The target is a DUF2591 domain-containing protein, possibly a single domain of it, and the binder is an antibody Fv.

Target sequence: MKTSELTGAALDWAVAKCEGYTGLHKIAGRMPHEPQLGIYPPRKEYGVMDLSELSYSTDWAQGGPIIEREGIELLCENIGVRWVAIPQKGPEWRGSTPLIAAMRCYVASKLGDEVEIPTELGGQA

Starting design: VH: EVQLVESGGGLIQPGGSLRLSCVVSGFDLDEDAISWIRQAPGKGLEWVSVIILGGITYYADSVKGRFTISRDSSQNTLYLQMNSLRAEDTAVYYCARYNSDDDAWGQGTLVTVSS VL: DIQMTQSPSPLSASVGDRVTITCQASQDIYDWFNWYQQKPGKAPKLLIHDATTLQAGVPSRFSGSGSGTDFTFTISSLQPEDIATYYCQQSFRNPFTFGGGTKVEIK

Predicted complex (target, then binder):
């Protein structure tokens, strides 16, 4: 899937992968017979994350630290319509919000302009 | 040497606010999971909040919307902002670095919420 | 949240006894499970992580076993210095909930 087209859960999963989280695993749910999808942390001390807890592209508390750490510049290309994220090196990336643009930019810097996305998140079979 | 030192506890009326501080040394505050854990007098341990990699935070249901965990790496300090305090928030509050190879806990700071 | 049910609470035993404490998780937590010791007036101390792995410096009379939902902590021969409250904790998902604790006393 093209990085420029990533949005929602697929984009957030790709960001988590860049942050060192692994895979997409069935984990025990909160209720009996209620399995969930989760990702495993780079260090066990952080705990497993439920897929629904990923919100890098919609929550500034999750995405903002990445923007600051990576030195991503943000520009409003068209007020209320389109944002541009500019990395330290490489091409600019676009999105409908600053976080979407920035997270696409970050994913591209680590994984390139195409990313393998699990079918559960909208990838091709 | 790993050290964690809590401060900011005291006596407060219900509905009040306090900010706890945890000054750390001997490890990278940005790379470790640092938690607040509390213990009411004569009671068991209750996990309160954690900040983990990338600034992601979690809270116990009993404190969600009232408490805010944060960190300032330039001052090696973890904070717990406690708002809308209740009598059941009365406890010794510990900051702790959970690390399976070498855990570390502070000495605790007492928060008493009473009229 | 994952609930941790710990038993017995409290527990009385004689010096030299084998002491067993159990903990049950409300869901499968695999081996993401810890045991802590807290002596009066002190902060808790991690004894066992990953259900079975002893921290450095922990005496060999302490052991942990189990996986999934059922976990056991054993002191093979109780010593006077083992008087403490013991807590289980899951570290699988936040919040990392604790069990209610088991206060171990000498008869």
């Amino acid at each position: 899937m093209k990085t420029s087209e990533l949005t929602g859960a697929a984009l957030d999963w790709a960001v988590a992968k860049c942050e060192g989280y692994t895979g997409l695993h069935k984990i025990a749910g909160r209720m009996p017979h209620e399995p969930q999808l989760g990702i495993y942390p780079p260090r066990k001390e952080y705990g497993v994350m439920d897929l629904s807890e990923l919100s890098y592209s919609t929550d500034w508390a999750q995405g903002g630290p990445i923007i600051e750490r990576e030195g991503i510049e943000l520009l409003c290309e068209n007020i209320g319509v389109r944002w541009v994220a500019i990395p330290q090196k490489g091409p600019e990336w676009r999105g409908s919000t600053p976080l979407i643009a920035a997270m696409r930019c970050y994913v591209a810097s680590k994984l390139g302009d195409e990313v393998e996305i699990p079918t559960e998140l909208g990838g091709q079979a | 040497e790993v050290q964690l030192v809590e401060s900011g506890g005291g006596l407060i009326q219900p509905g009040g606010s306090l900010r706890l501080s945890c000054v750390v040394s001997g490890f990278d505050l940005d790379e470790d999971a640092i938690s607040w854990i509390r213990q009411a007098p004569g009671k068991g341990l209750e996990w309160v909040s954690v900040i983990i990699l990338g600034g992601i935070t979690y809270y116990a249901d009993s404190v969600k919307g009232r408490f805010t965990i944060s960190r300032d790496s330039s001052q090696n300090t973890l904070y717990l902002q406690m708002n809308s305090l209740r009598a059941e928030d009365t406890a010794v509050y510990y900051c702790a670095r959970y690390n399976s190879d070498d855990d570390a806990w502070g000495q605790g700071t007492l928060v008493t919420v009473s009229s | 949240d994952i609930q941790m049910t710990q038993s017995p609470s409290p527990l009385s035993a004689s010096v030299g006894d084998r002491v067993t404490i159990t903990c049950q998780a409300s869901q499968d937590i695999y081996d993401w499970f810890n045991w802590y010791q807290q002596k009066p007036g002190k902060a808790p101390k991690l004894l066992i992580h990953d259900a079975t792995t002893l921290q450095a410096g922990v005496p060999s009379r302490f052991s942990g076993s189990g996986s999934g939902t059922d976990f056991t902590f054993t002191i093979s021969s109780l010593q006077p210095e083992d008087i403490a409250t013991y807590y289980c904790q899951q570290s699988f998902r936040n919040p990392f909930t604790f069990g209610g604790g088991t206060k171990v006393e000498i008869k």

The site centers on the target's helical Lys44, Glu45 and Tyr46 and the loop residues beside them, with Ile27, Arg30, Glu53 and Gln62 also within reach. Numbering runs sequentially along each chain rather than following an antibody scheme. Residues marked heavy-chain or light-chain are the binder's. All structures and outcomes here are computed, not measured. Each variant is compared with the working design, the best so far.

Problem: Would one expect heavy-chain Y98N to bind less well than the starting design?

Solution: Yes, weaker binding is predicted. Heavy-chain Tyr98, in CDR-H3, rests against target Glu45, which the shorter asparagine only grazes. Heavy-chain Asn99 picks up contact with that glutamate, but heavy-chain Ser100 loses a hydrogen bond to it. The ring probably provides cover that a small amide cannot.

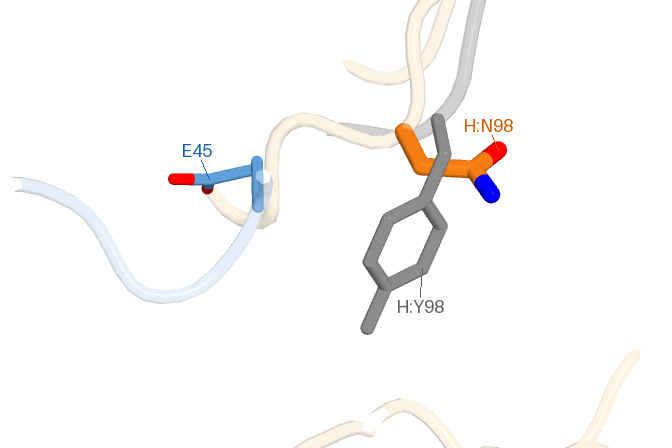
Heavy-chain Y98N near target Glu45, with the old side chain gray, the new one orange and target residues blue. Each close-up shows one of several predicted models, with close polar atoms joined by dashes; a bond that most other predictions lack is treated as absent in the text.

Problem: A quick check on light-chain F92I: gain, loss, or wash?

Solution: A predicted loss. Light-chain Phe92, in CDR-L3, lies against target Ile27 and Val48. Isoleucine keeps the Val48 contact and the backbone hydrogen bond to it, but misses Ile27. Spanning both hydrophobic residues seems to take the ring's reach.

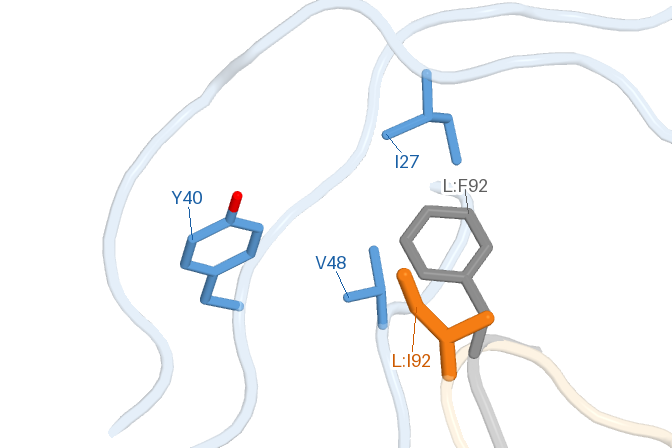
Light-chain F92I with target Ile27, Tyr40 and Val48.

Problem: Going by predicted binding, is heavy-chain L53V worth synthesizing?

Solution: Yes, binding is predicted to improve. Leucine and valine both meet target Tyr46 from this CDR-H2 position. Nearby, heavy-chain Ile52 gains contact with target Met49, while heavy-chain Ala33 eases off Tyr46. The smaller side chain may let the loop settle better, though the contacts do not establish that. L53V enters the working design.

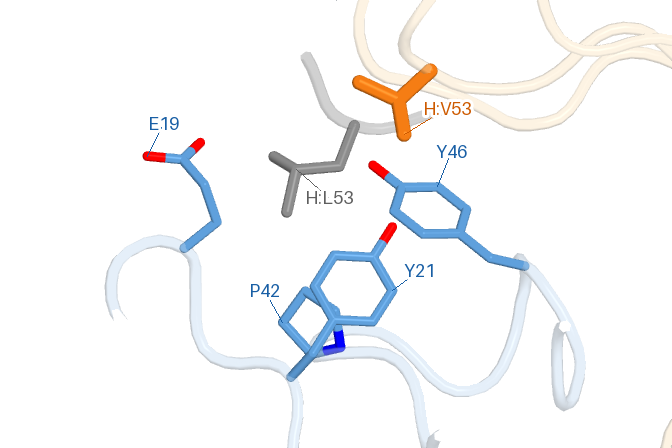
Heavy-chain L53V with target Glu19, Tyr21, Pro42 and Tyr46.

Problem: Is light-chain F96L harmful or helpful?

Solution: Very harmful, by prediction. Light-chain Phe96, in CDR-L3, sits against target Glu45 and Gly47. With leucine, no reliable bound arrangement emerges, so its contacts are unknown. Glycine leaves the target backbone exposed, and a flat ring plausibly fits there better than a branched chain.

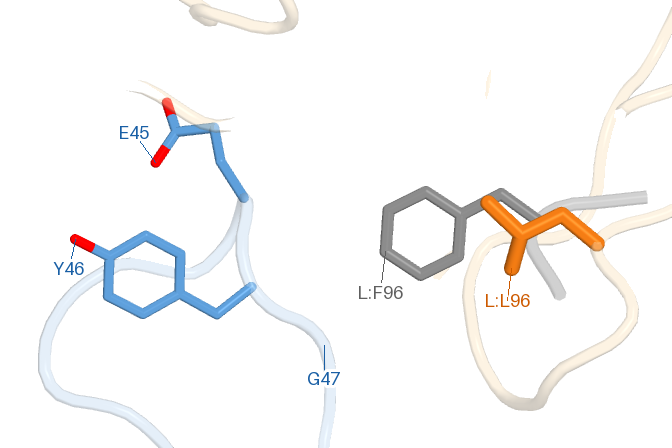
Light-chain F96L laid onto the earlier design's pose, with target Glu45, Tyr46 and Gly47.

Problem: Is predicted binding impaired by light-chain S91G?

Solution: Yes, severely in the prediction, and the complex cannot be modelled with confidence. Light-chain Ser91 only brushes target Lys44 and Gly47, so its contacts do not explain this. Glycine may loosen CDR-L3, whose neighboring residues touch much of the site.

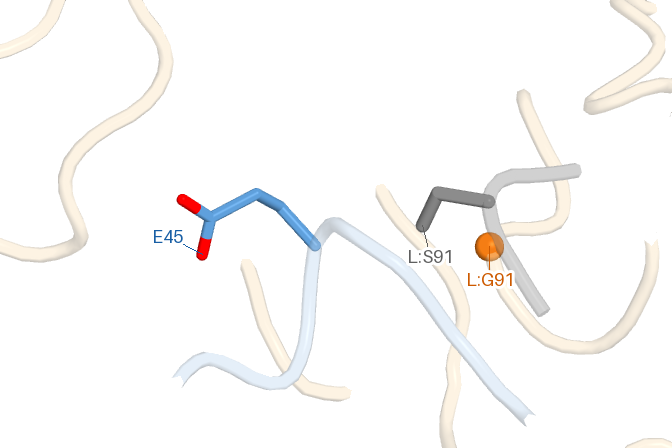
Light-chain S91G near target Glu45.

Problem: Should light-chain F96Q be expected to bind less well than the working design?

Solution: Yes, much weaker binding is expected. Glutamine puts a flexible polar group where the ring meets target Glu45 and Gly47, and again no trustworthy pose results. Since neither a hydrophobic nor a polar replacement serves, the aromatic shape itself probably matters.

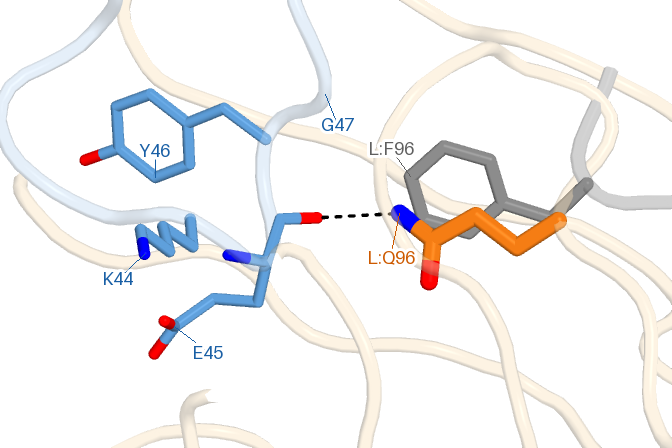
Light-chain F96Q with target Lys44, Glu45, Tyr46 and Gly47.

Problem: Is heavy-chain I56L a gain, a loss, or a wash?

Solution: A computed loss. Heavy-chain Ile56, in CDR-H2, touches target Met49 and Gln62, and leucine keeps both and adds target Tyr56. However, heavy-chain Ile52 loses Met49, and heavy-chain Tyr58 loses its hydrogen bond to target Glu53. The different branching seems to unsettle these neighbors, outweighing the contacts gained here and elsewhere.

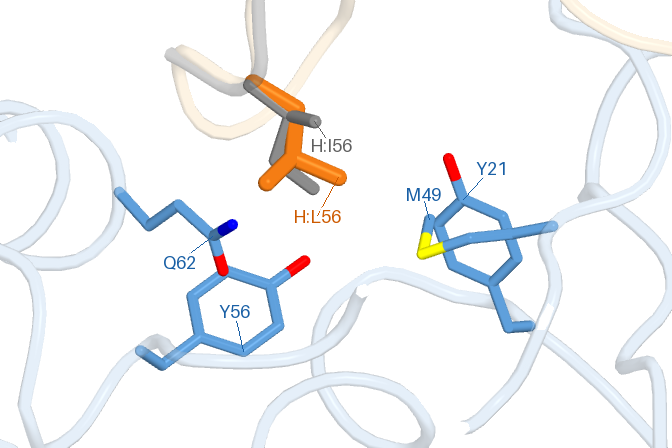
Heavy-chain I56L, the old binder laid onto the new pose, with target Tyr21, Met49, Tyr56 and Gln62.

Problem: If tighter predicted binding is the goal, is heavy-chain G54F worth making?

Solution: Likely so, as stronger binding is predicted. Heavy-chain Gly54, in CDR-H2, scarcely reaches target Ala61 and Gln62, whereas phenylalanine nestles against target Leu54, Tyr56 and Gln62. Heavy-chain Ile56 shifts from target Met49 to Glu53, heavy-chain Ser100 loses its hydrogen bond to target Glu45, and light-chain Trp32 leaves target Pro41. Covering a largely hydrophobic patch apparently repays those costs. G54F joins the working design.

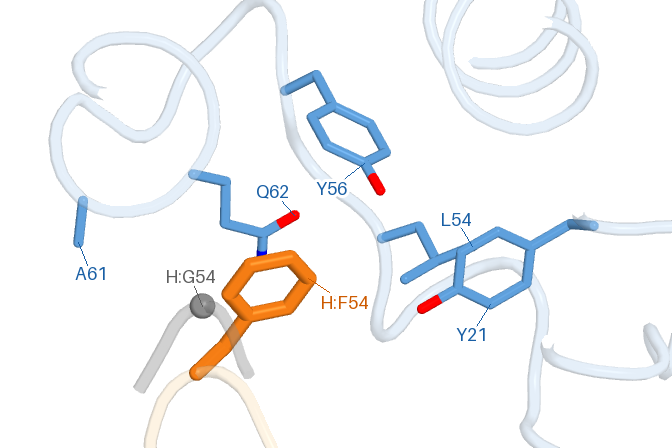
Heavy-chain G54F with target Tyr21, Leu54, Tyr56, Ala61 and Gln62.

Problem: Does heavy-chain S100N harm or help?

Solution: Neither, according to the prediction. Heavy-chain Ser100, in CDR-H3, now makes only glancing contact with target Glu45. Asparagine brings a backbone hydrogen bond to it, which seems too little to matter alone. The working design keeps serine.

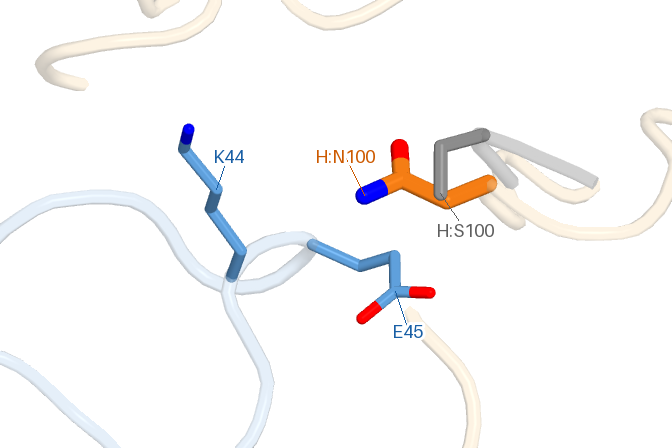
Heavy-chain S100N with target Lys44 and Glu45.

Problem: Does heavy-chain I52N impair modelled binding?

Solution: Yes, a large impairment is predicted. Heavy-chain Ile52, in CDR-H2, bridges target Tyr46 and Met49, while asparagine makes no lasting contact with the target. Heavy-chain Glu31 also loses its backbone hydrogen bond to Tyr46, and gains elsewhere fail to compensate. A polar amide is probably a poor partner for these greasy side chains.

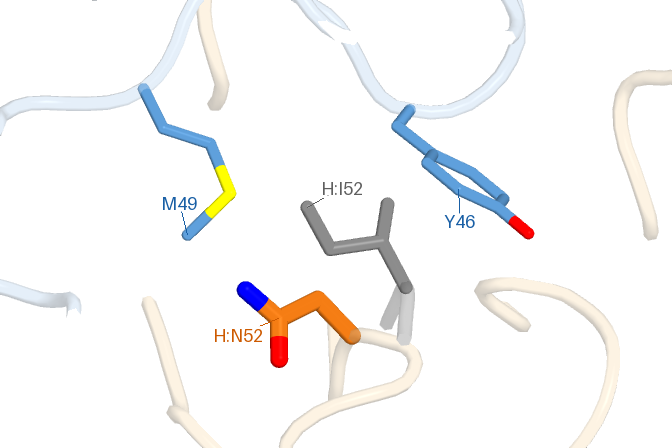
Heavy-chain I52N with target Tyr46 and Met49.

Problem: Is heavy-chain A33K expected to bind less well than the working design?

Solution: Yes, its binding is predicted to be weaker. Heavy-chain Ala33, in CDR-H1, lightly touches target Glu45 and Tyr46. Lysine leans on Tyr46 and hydrogen-bonds to the Glu45 backbone, but forms no salt bridge. The added contacts do not explain the decline; burying an unpaired charge might.

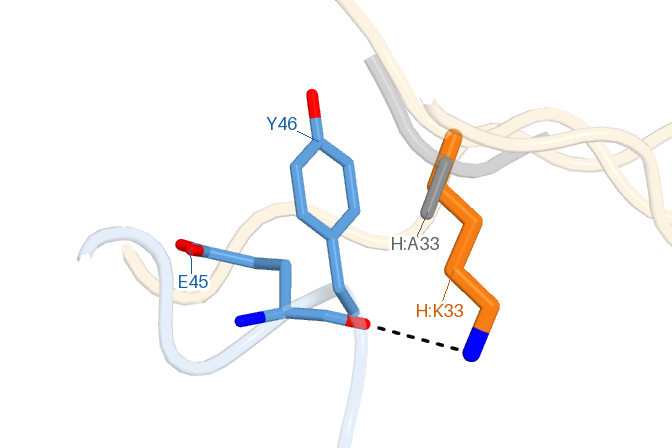
Heavy-chain A33K with target Glu45 and Tyr46.

Problem: A quick check on light-chain N94R: gain, loss, or wash?

Solution: A loss in the model. Light-chain Asn94, in CDR-L3, hydrogen-bonds to target Arg30 and to the backbone of target Tyr46. Arginine keeps the latter bond and adds a salt bridge to target Glu53, but gives up Arg30, as does neighboring light-chain Arg93. Another positive charge near Arg30 may cost more than the bridge returns.

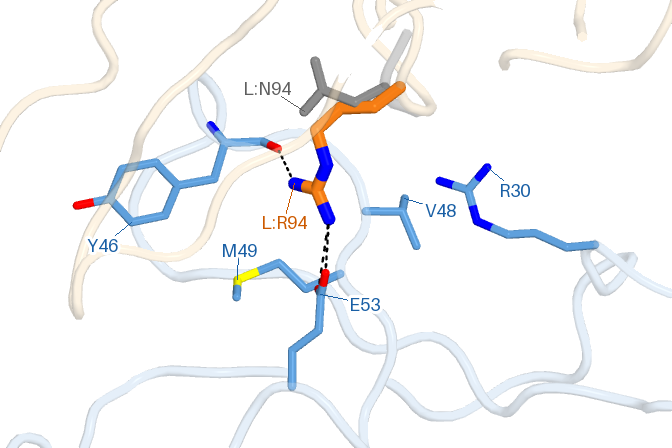
Light-chain N94R with target Arg30, Tyr46, Val48, Met49 and Glu53.

Problem: Is heavy-chain S100R worth synthesizing, judging by computed binding?

Solution: Yes, it is predicted to bind better. Where serine hardly meets target Glu45, arginine lies along both Lys44 and Glu45, forming a salt bridge and a backbone hydrogen bond with the glutamate. Asparagine's backbone bond made no difference, so the charge pairing and longer reach probably supply the gain, despite the like charge of Lys44. S100R is carried into the working design.

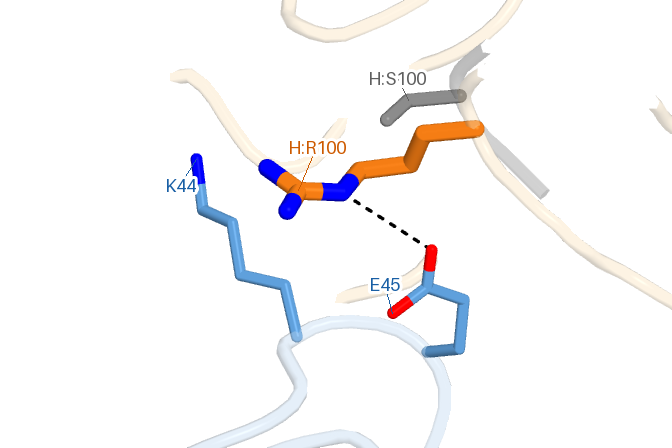
Heavy-chain S100R with target Lys44 and Glu45.

Problem: Is light-chain D50Y harmful or helpful?

Solution: Harmful, the prediction suggests. Light-chain Asp50, in CDR-L2, forms a salt bridge with target Lys44. Tyrosine hydrogen-bonds to the lysine and rests against it, but offers no charge. Heavy-chain Arg100 also loses its packing against both Lys44 and Glu45, along with its salt bridge. The aspartate may help by offsetting the lysine's charge so that the arginine can approach.

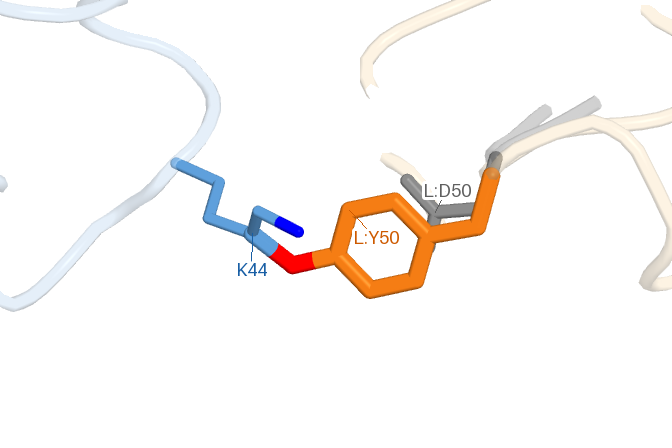
Light-chain D50Y with target Lys44.

The best design overall carries heavy-chain L53V, G54F and S100R. It is predicted to bind far better than the starting design, with a confidently modelled interface.

Final design: VH: EVQLVESGGGLIQPGGSLRLSCVVSGFDLDEDAISWIRQAPGKGLEWVSVIIVFGITYYADSVKGRFTISRDSSQNTLYLQMNSLRAEDTAVYYCARYNRDDDAWGQGTLVTVSS VL: DIQMTQSPSPLSASVGDRVTITCQASQDIYDWFNWYQQKPGKAPKLLIHDATTLQAGVPSRFSGSGSGTDFTFTISSLQPEDIATYYCQQSFRNPFTFGGGTKVEIK

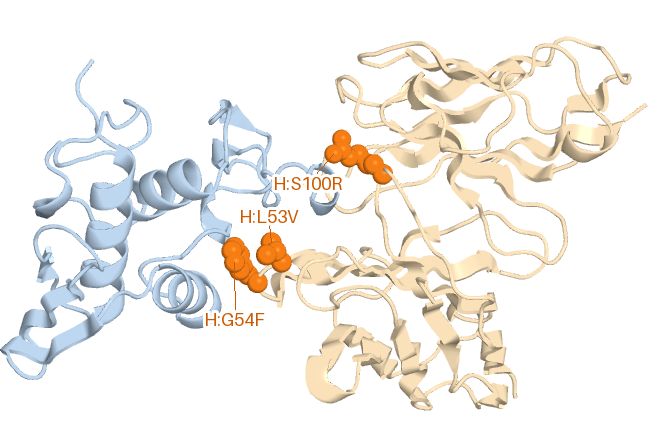
The whole final complex, with the target pale blue, the binder pale orange and side chains that differ from the start as orange spheres.

The predictions favor a binder that pairs the target's central charges. Target Lys44 takes acidic partners, light-chain Asp31 and Asp50, and target Arg43 takes heavy-chain Asp32. Target Glu45 suits a long basic side chain at heavy-chain 100, supported by rings at heavy-chain 98 and light-chain 96.

Around these charges, the predictions favor well-fitted hydrophobic groups. Heavy-chain Ile52 and Val53 cover target Tyr46, with Ile52 also reaching Met49. Heavy-chain Phe54 covers target Leu54 and Tyr56, while light-chain Trp32 and Phe92 meet target Val48. Isoleucine is preferred to leucine at heavy-chain 56, as are the small residues heavy-chain Ala33, light-chain Ser91 and light-chain Asn94 to the replacements tried.

They disfavor removing the aromatic rings, placing a polar group at heavy-chain 52, putting glycine at light-chain 91, neutralizing light-chain Asp50, and adding long basic side chains at heavy-chain 33 or light-chain 94. A new contact appears to pay only when it suits its surroundings and spares the important ones already there.